# Nanobody substitutions against a Pedobacter response regulator

The target is a response regulator from Pedobacter, possibly a single domain of the protein.

Target sequence: MRKEIFLIDDDEYSLFINREIIAEHTDLPIKCFNSGIRGLEYLQSEQSVEQVLLFLDLNMPQMNGWEVLEAISSLDTKTGIQVYILSSSVDIKDQLRAQDHNLVKEYILKPLESEVAKNILT

Starting nanobody, numbered sequentially along the chain: QVQLVESGGGSVQAGGSLRLSCAASGVIFDINIMGWFRQAPGKQREFVAAINWSRGTTYYADSVKGRFTITRDNAKNTMYLQMDSLKPEDTAVYYCNAYARDARGIANSYWGQGTQVTVSS

In silico complex, binder last:
């Protein structure tokens, strides 16, 4: 089974931090995208990946995390995508919206802690 | 309380070198990532370089790659930025950042107060 980890966040320092924390707990390939558009383009073009664990920031310019999530729901792909929202937002409306979305496995408040990453990556 | 103190700033002619230091002190459980940022007058703060504290993995902004080198001394809780081939556009206040757990085990981002770097043509 080909399984990969994707991170989508417009903040390059956040991408580096979260990649390094995740890499402590897995040998799976990790791909980082600094925009939702770039991440979506890759998912549409890549046919060989069977499962993606996507860590997705909400607050991004041009295409926010909710718009990315909606686009993923409409993708014509056989890739199984599981989403972990990784956000600074403490707004209960965001948390409830995430809870109600079938692709979202967990809402994680930033900063990403090593034990949380470990529990996700088993 | 985690405290970060930058030092090593100053004035230099274009083409010159400077070495910045950032010492972390206070009640620290562990440091995960440290990094350098800079802010020129009237501009947004921008990322410069980062280092994974335990593994030593580094990452550089394109604008400084090949000219700047980030290192750390884990025993002294100190990060360094060797800045070579300096250009006038490197003129900024340089800030260090640490992503670290405090004595309670809670991960937070901590910032230094900054050190001025001035590169004259």
């Amino acid at each position: 089974m080909r399984k990969e980890i994707f991170l989508i966040d417009d903040d390059e320092y956040s991408l580096f931090i979260n990649r390094e924390i995740i890499a402590e707990h897995t040998d799976l390939p990790i791909k980082c995208f600094n925009s939702g558009i770039r991440g979506l383009e890759y998912l549409q073009s890549e046919q060989s990946v069977e499962q993606v664990l996507l860590f997705l920031d909400l607050n991004m310019p041009q295409m926010n995390g909710w718009e990315v999530l909606e686009a993923i729901s409409s993708l014509d792909t056989k890739t199984g995508i599981q989403v972990y929202i990784l956000s600074s937002s403490v707004d209960i409306k965001d948390q409830l919206r995430a809870q109600d979305h079938n692709l979202v496995k967990e809402y994680i408040l930033k900063p990403l802690e090593s034990e949380v990453a470990k529990n996700i990556l088993t | 309380q985690v405290q970060l103190v930058e030092s090593g700033g100053g004035s230099v002619q274009a083409g010159g070198s400077l070495r910045l230091s950032c010492a972390a002190s206070g009640v620290i459980f562990d440091i995960n990532i440290m990094g350098w940022f800079r802010q020129a007058p009237g501009k947004q703060r921008e990322f410069v370089a980062a280092i994974n504290w335990s593994r030593g993995t580094t990452y550089y902004a394109d604008s400084v790659k090949g000219r700047f080198t980030i290192t750390r001394d884990n025993a002294k809780n100190t990060m360094y930025l060797q800045m070579d081939s300096l250009k006038p556009e490197d003129t900024a206040v340089y800030y260090c950042n640490a992503y670290a757990r405090d004595a309670r085990g809670i991960a937070n981002s901590y910032w230094g107060q900054g050190t001025q770097v001035t590169v004259s043509s």

All structures and binding outcomes here are predictions drawn from modeled interfaces, and none is measured.

## I33L/A50L/Y99W

In the starting binder, I33 in CDR1 lies against Y13, F16, I17 and E20, all in a helical stretch of the target. A50 in CDR2 meets target Y13 and F16, and Y99 in CDR3 rests on I17. With I33L/A50L/Y99W, predicted affinity falls far below that of the parent sequence, the best design so far. The variant cannot be placed reliably on the target. Two side chains grow and one changes its branching, so crowding is plausible, but their effects cannot be separated.

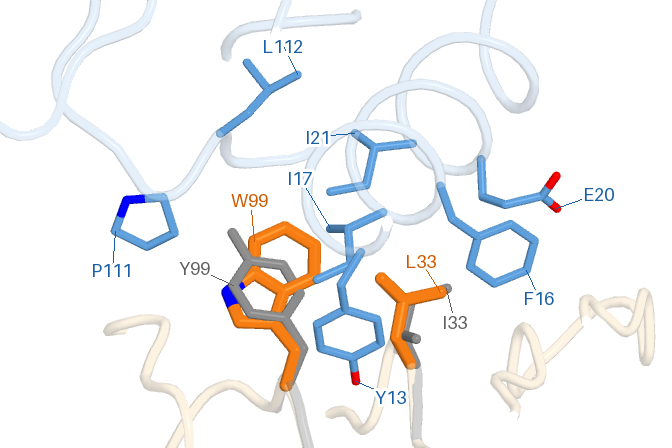
Y99W and I33L overlaid on the parent pose near target Y13, F16, I17 and E20, with old side chains gray, new ones orange and target residues blue. Only one of the repeated predictions is pictured each time, with dashes for its possible hydrogen bonds; the text goes by what most predictions agree on, which may be fewer bonds.

## A107I

Binder A107, in CDR3, makes no consistent contact with the target. Relative to the parent sequence, modeled binding of A107I deteriorates sharply. No dependable pose emerges, and the original contacts do not explain the loss. A bulky, β-branched residue may restrict the shape of the loop.

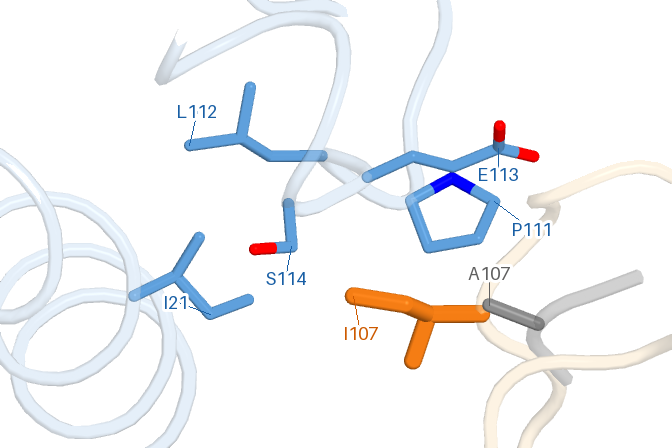
A107I overlaid on the parent pose near target I21, P111 and L112.

## I33R/I51W/T57R

Binder I33 covers the hydrophobic patch formed by target Y13, F16 and I17. In CDR2, I51 only grazes F16, while T57 lies against F16 and E20. The predicted change in binding for I33R/I51W/T57R is a large decrease, and the complex is poorly defined. Although arginine could in principle pair with target E20, long charged side chains probably suit the neighboring nonpolar surface badly. The bulk of W51 may also contribute.

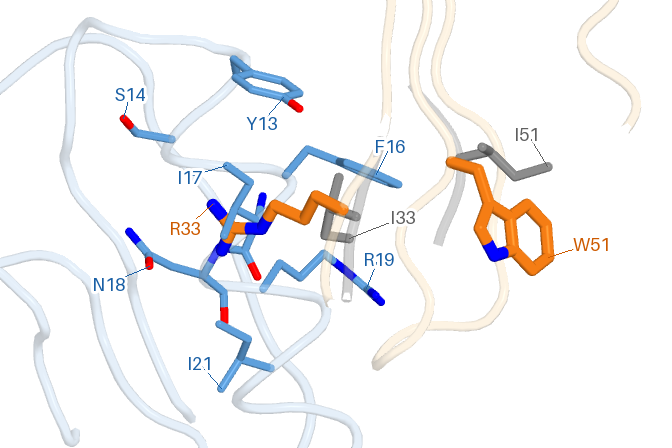
I33R and I51W overlaid on the parent pose near target Y13, F16 and I17.

## Y59F

Y59, in the binder's CDR2, forms a hydrogen bond to target E12 and sets its ring against F16. Y59F is computed to bind more weakly than the parent sequence, and its placement is uncertain. Phenylalanine keeps the ring and lacks only the hydroxyl, which suggests that a polar tip is useful beside the acidic E12.

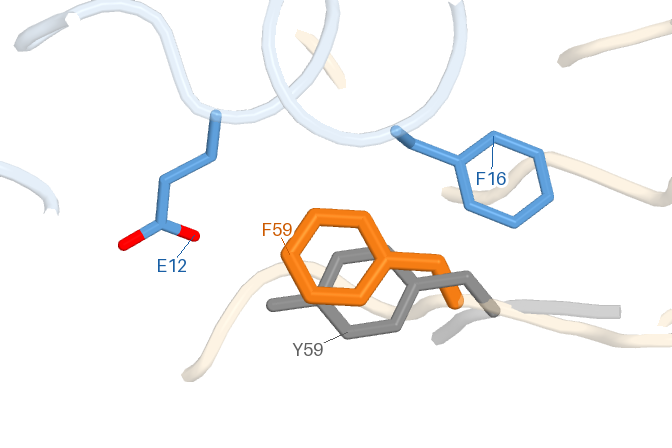
Y59F with target E12 and F16.

## Y99I

Binder Y99 contacts target I17 from CDR3. With Y99I, predicted affinity is greatly diminished, and the model settles on no reliable arrangement. Hydrophobicity alone is evidently insufficient here. The shorter, β-branched isoleucine may fail to reach the target or may alter the base of the loop.

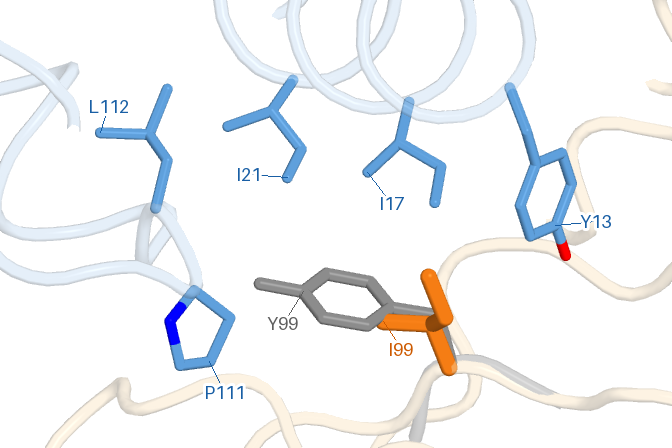
Y99I overlaid on the parent pose near target Y13, I17 and P111.

## R101K/I106L

Both positions lie in the binder's CDR3, where R101 brushes target S114 and I106 has no persistent partner. Relative to the parent sequence, modeled binding of R101K/I106L improves. Neither K101 nor L106 touches the target consistently, so direct contacts do not account for the gain. An effect on loop conformation is possible, from either substitution or both. This variant becomes the parent sequence.

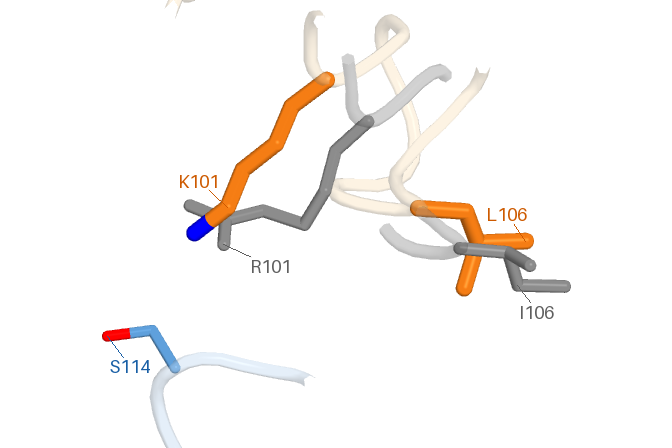
R101K and I106L with target S114.

## G35D/R55K/G105L

Binder G35 in CDR1 makes marginal contact with target Y13, as G105 in CDR3 does with E113. R55 in CDR2 forms a salt bridge with target E20, while lying close to the like-charged R19. The predicted change for G35D/R55K/G105L is a steep drop in binding, with no trustworthy pose. Lysine preserves the charge at position 55 but offers different hydrogen-bond geometry. Aspartate may place a poorly solvated charge beside Y13, and L105 may stiffen the loop. Any of these could be responsible.

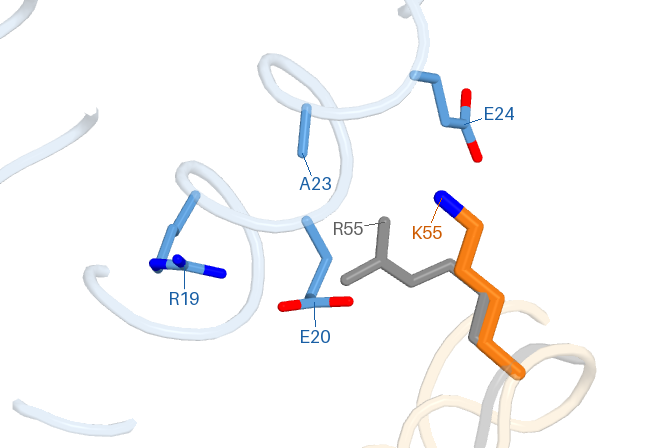
R55K overlaid on the parent pose near target R19 and E20.

## N52M

N52, in the binder's CDR2, sits against target E20 and hydrogen-bonds to it. N52M is computed to bind far more weakly, and the binder's position is unresolved. Methionine is longer and cannot donate a side-chain hydrogen bond, so it probably leaves the carboxylate of E20 partly covered and short of a polar partner.

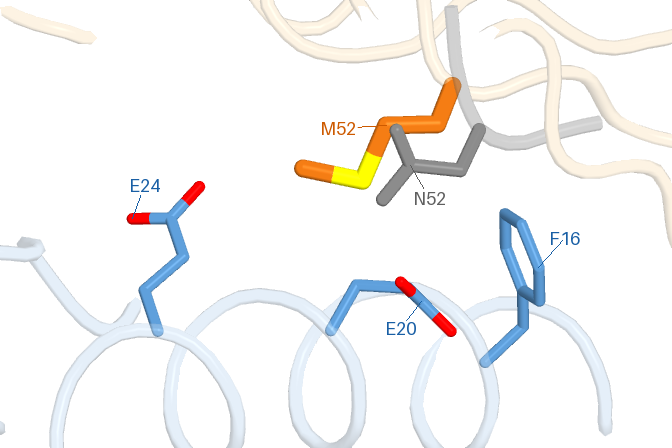
N52M with target F16, E20 and E24.

## G35T/N97G

Both binder residues face target Y13: G35 touches it lightly, and N97 in CDR3 both lies against it and forms a hydrogen bond. With G35T/N97G, predicted affinity drops far below that of the parent sequence, and no convincing complex forms. Threonine adds bulk beside Y13 while glycine removes the side chain of its polar partner. Either could disturb the seating of the tyrosine.

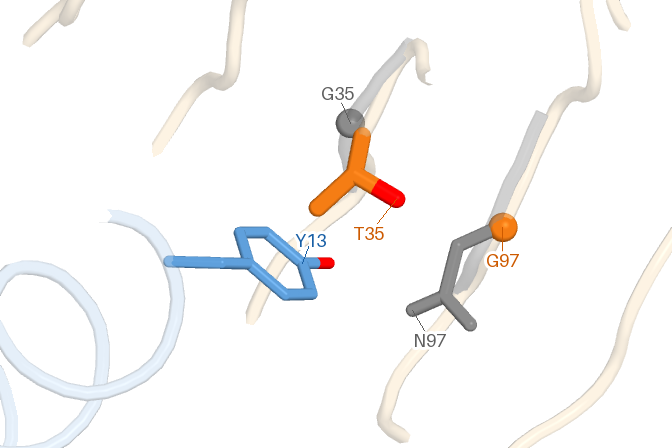
G35T and N97G overlaid on the parent pose near target Y13.

## R55E

Binder R55 pairs with target E20 and lies near R19. Modeled binding of R55E deteriorates severely relative to the parent sequence, leaving the pose undetermined. Reversing the charge might relieve repulsion from R19, but it also replaces a salt bridge with opposing carboxylates. The result suggests that E20 is the more important neighbor.

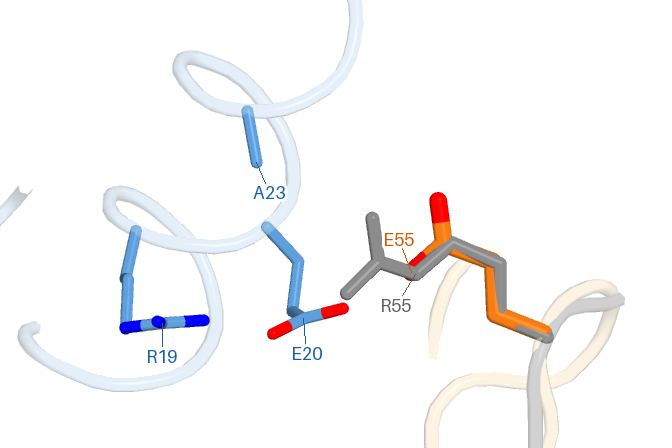
R55E overlaid on the parent pose near target R19 and E20.

## G35F

Binder G35, which has no side chain, lies just within reach of target Y13. The predicted change for G35F is a large loss of binding, without a well-defined complex. Because this substitution is made alone, it implicates position 35 directly. The likely explanation is that glycine leaves room for Y13 and a phenyl ring occupies that room.

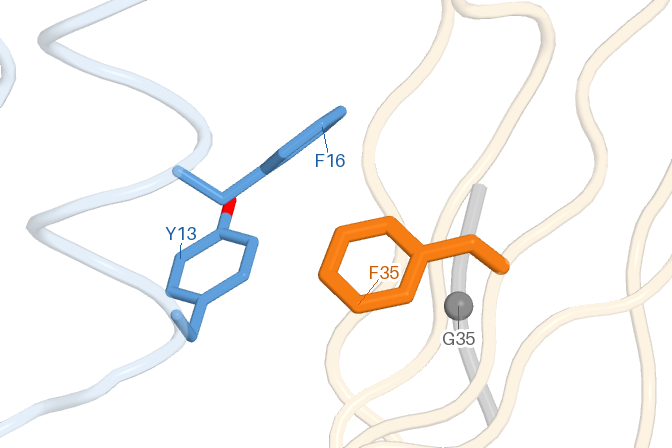
G35F with target Y13 and F16.

## A50S/N52G/Y59F

In the parent's CDR2, A50 contacts target Y13 and F16, N52 hydrogen-bonds to E20, and Y59 lies along E12 and F16. A50S/N52G/Y59F is computed to bind much more weakly and cannot be positioned with confidence. Y59F was already unfavorable alone. The other substitutions put a hydroxyl against aromatic rings and remove a partner of E20, which may compound the loss.

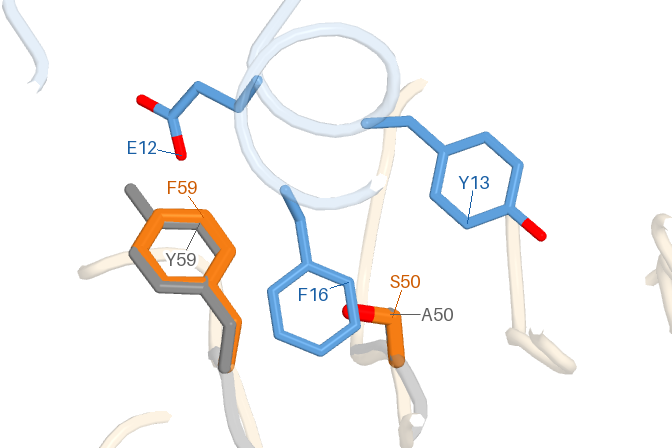
Y59F and A50S overlaid on the parent pose near target E12, Y13 and F16.

## N32F

N32, in the binder's CDR1, has no lasting contact with the target. With N32F, predicted affinity is greatly improved over the parent sequence. F32 lies against target E20 and I21, while binder Y99 loses a contact with P111. The ring probably extends the buried surface along the helix, covering I21 and the aliphatic part of E20 from a position that previously contributed little. N32F joins R101K/I106L in the parent sequence.

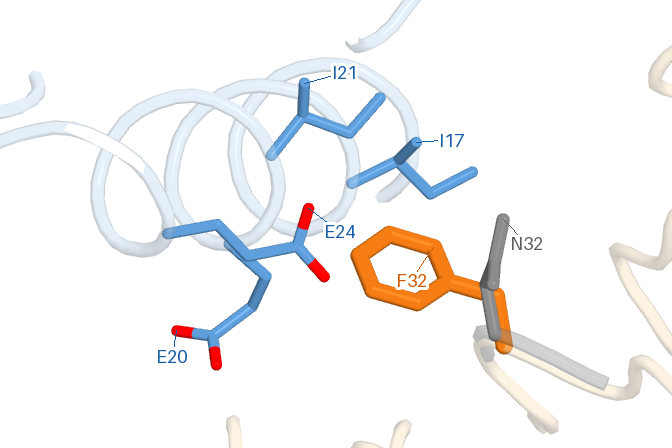
N32F with target I17, E20, I21 and E24.

## Y99Q

Binder Y99 still rests on target I17 in the new parent sequence. Relative to that parent, modeled binding of Y99Q deteriorates. Q99 contacts both Y13 and I17, so the position stays engaged. A flexible, polar amide may simply cover this nonpolar surface less effectively than an aromatic ring does in this version of the loop.

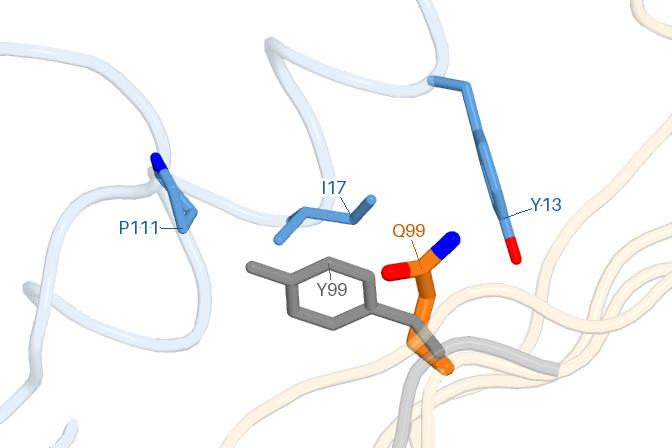
Y99Q with target Y13, I17 and P111.

## G35L/Y59S

Binder G35 borders target Y13, and Y59 contacts E12 and F16, with a hydrogen bond to E12. The predicted change in binding for G35L/Y59S is a large decrease. L35 presses against Y13, and S59 keeps only the contact with F16. Binder I33 and A50 lose touch with Y13, whose hydrogen bond passes from N97 to Y99, and K101 gains a salt bridge with target E24. The pattern suggests that leucine displaces Y13 from its usual seat, consistent with the losses in every other variant at position 35. The shortened side chain at 59 may share responsibility.

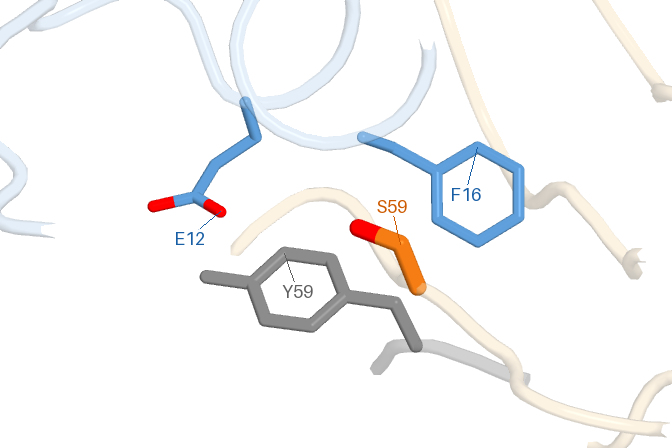
Y59S with target E12 and F16.

## Y99Q/K101R/A107G

In the parent's CDR3, Y99 lies on target I17, K101 has no stable partner, and A107 skims P111. Y99Q/K101R/A107G is computed to bind more tightly than the parent sequence. R101, a return to the starting residue, now forms a salt bridge with target E24. Q99 only grazes Y13 and I17, and G107 makes no consistent contact.

Elsewhere, binder L106 gains contact with target I17, and T58 gains a backbone hydrogen bond to R19. Binder D62 moves near the like-charged E12, and Y59 loses its hydrogen bond to E12, so that bond is not required in every context. Since Y99Q alone was unfavorable, the gain probably depends on R101, G107 or their combination with Q99. Glycine may let the loop settle closer to the helix, but no variant isolates this. All three substitutions are kept.

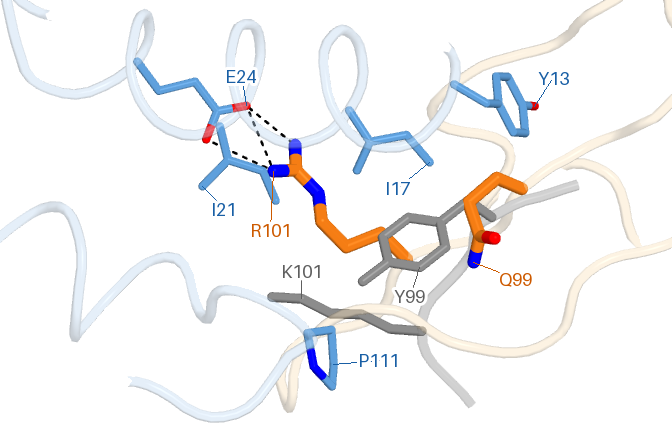
Y99Q and K101R with target Y13, I17, I21 and E24.

## Final design

The best design overall is the last variant, which differs from the start by N32F/Y99Q/I106L/A107G. Its predicted binding is far stronger than that of the starting nanobody, and its interface is modeled with confidence.

Final sequence: QVQLVESGGGSVQAGGSLRLSCAASGVIFDIFIMGWFRQAPGKQREFVAAINWSRGTTYYADSVKGRFTITRDNAKNTMYLQMDSLKPEDTAVYYCNAQARDARGLGNSYWGQGTQVTVSS

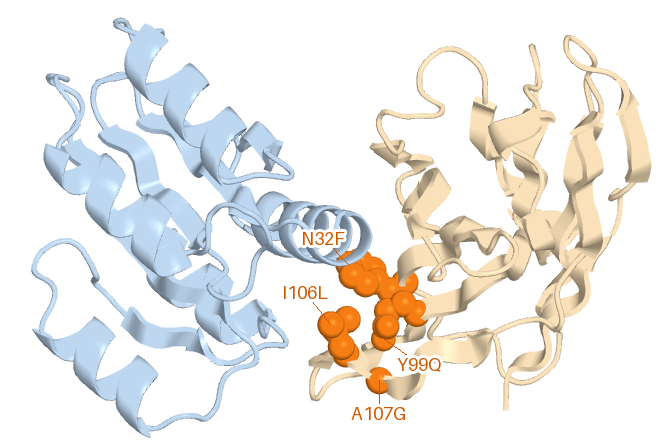
The final complex, with the target pale blue, the binder pale orange and side chains that differ from the start shown as orange spheres.

## What the target wants from a binder

The predictions favor close nonpolar coverage of target Y13, F16, I17 and I21. Binder I33, A50 and Y59 supply much of it, with framework F37 and F47 against Y13 and L106 reaching I17 and P111. An aromatic ring at position 32 extends this coverage to I21 and gives the clearest single gain. Target Y13 appears to need space, provided by G35, and it finds a hydrogen-bond partner in N97.

The target's acidic residues favor donors and positive charges. E20 is met by binder N52, R55 and T57, and E24 by R101. Tyrosine is preferred to phenylalanine at position 59, beside E12, and framework D62 pairs with target R38.

The predictions disfavor added bulk at binder position 35, methionine at 52, a negative charge at 55, and isoleucine at 99 or 107. Larger or charged residues at 33 and 50 also appear only in variants that fare badly, though always alongside other changes. CDR3 substitutions are best judged in combination, because glutamine at 99 lowers predicted affinity alone yet belongs to the best design.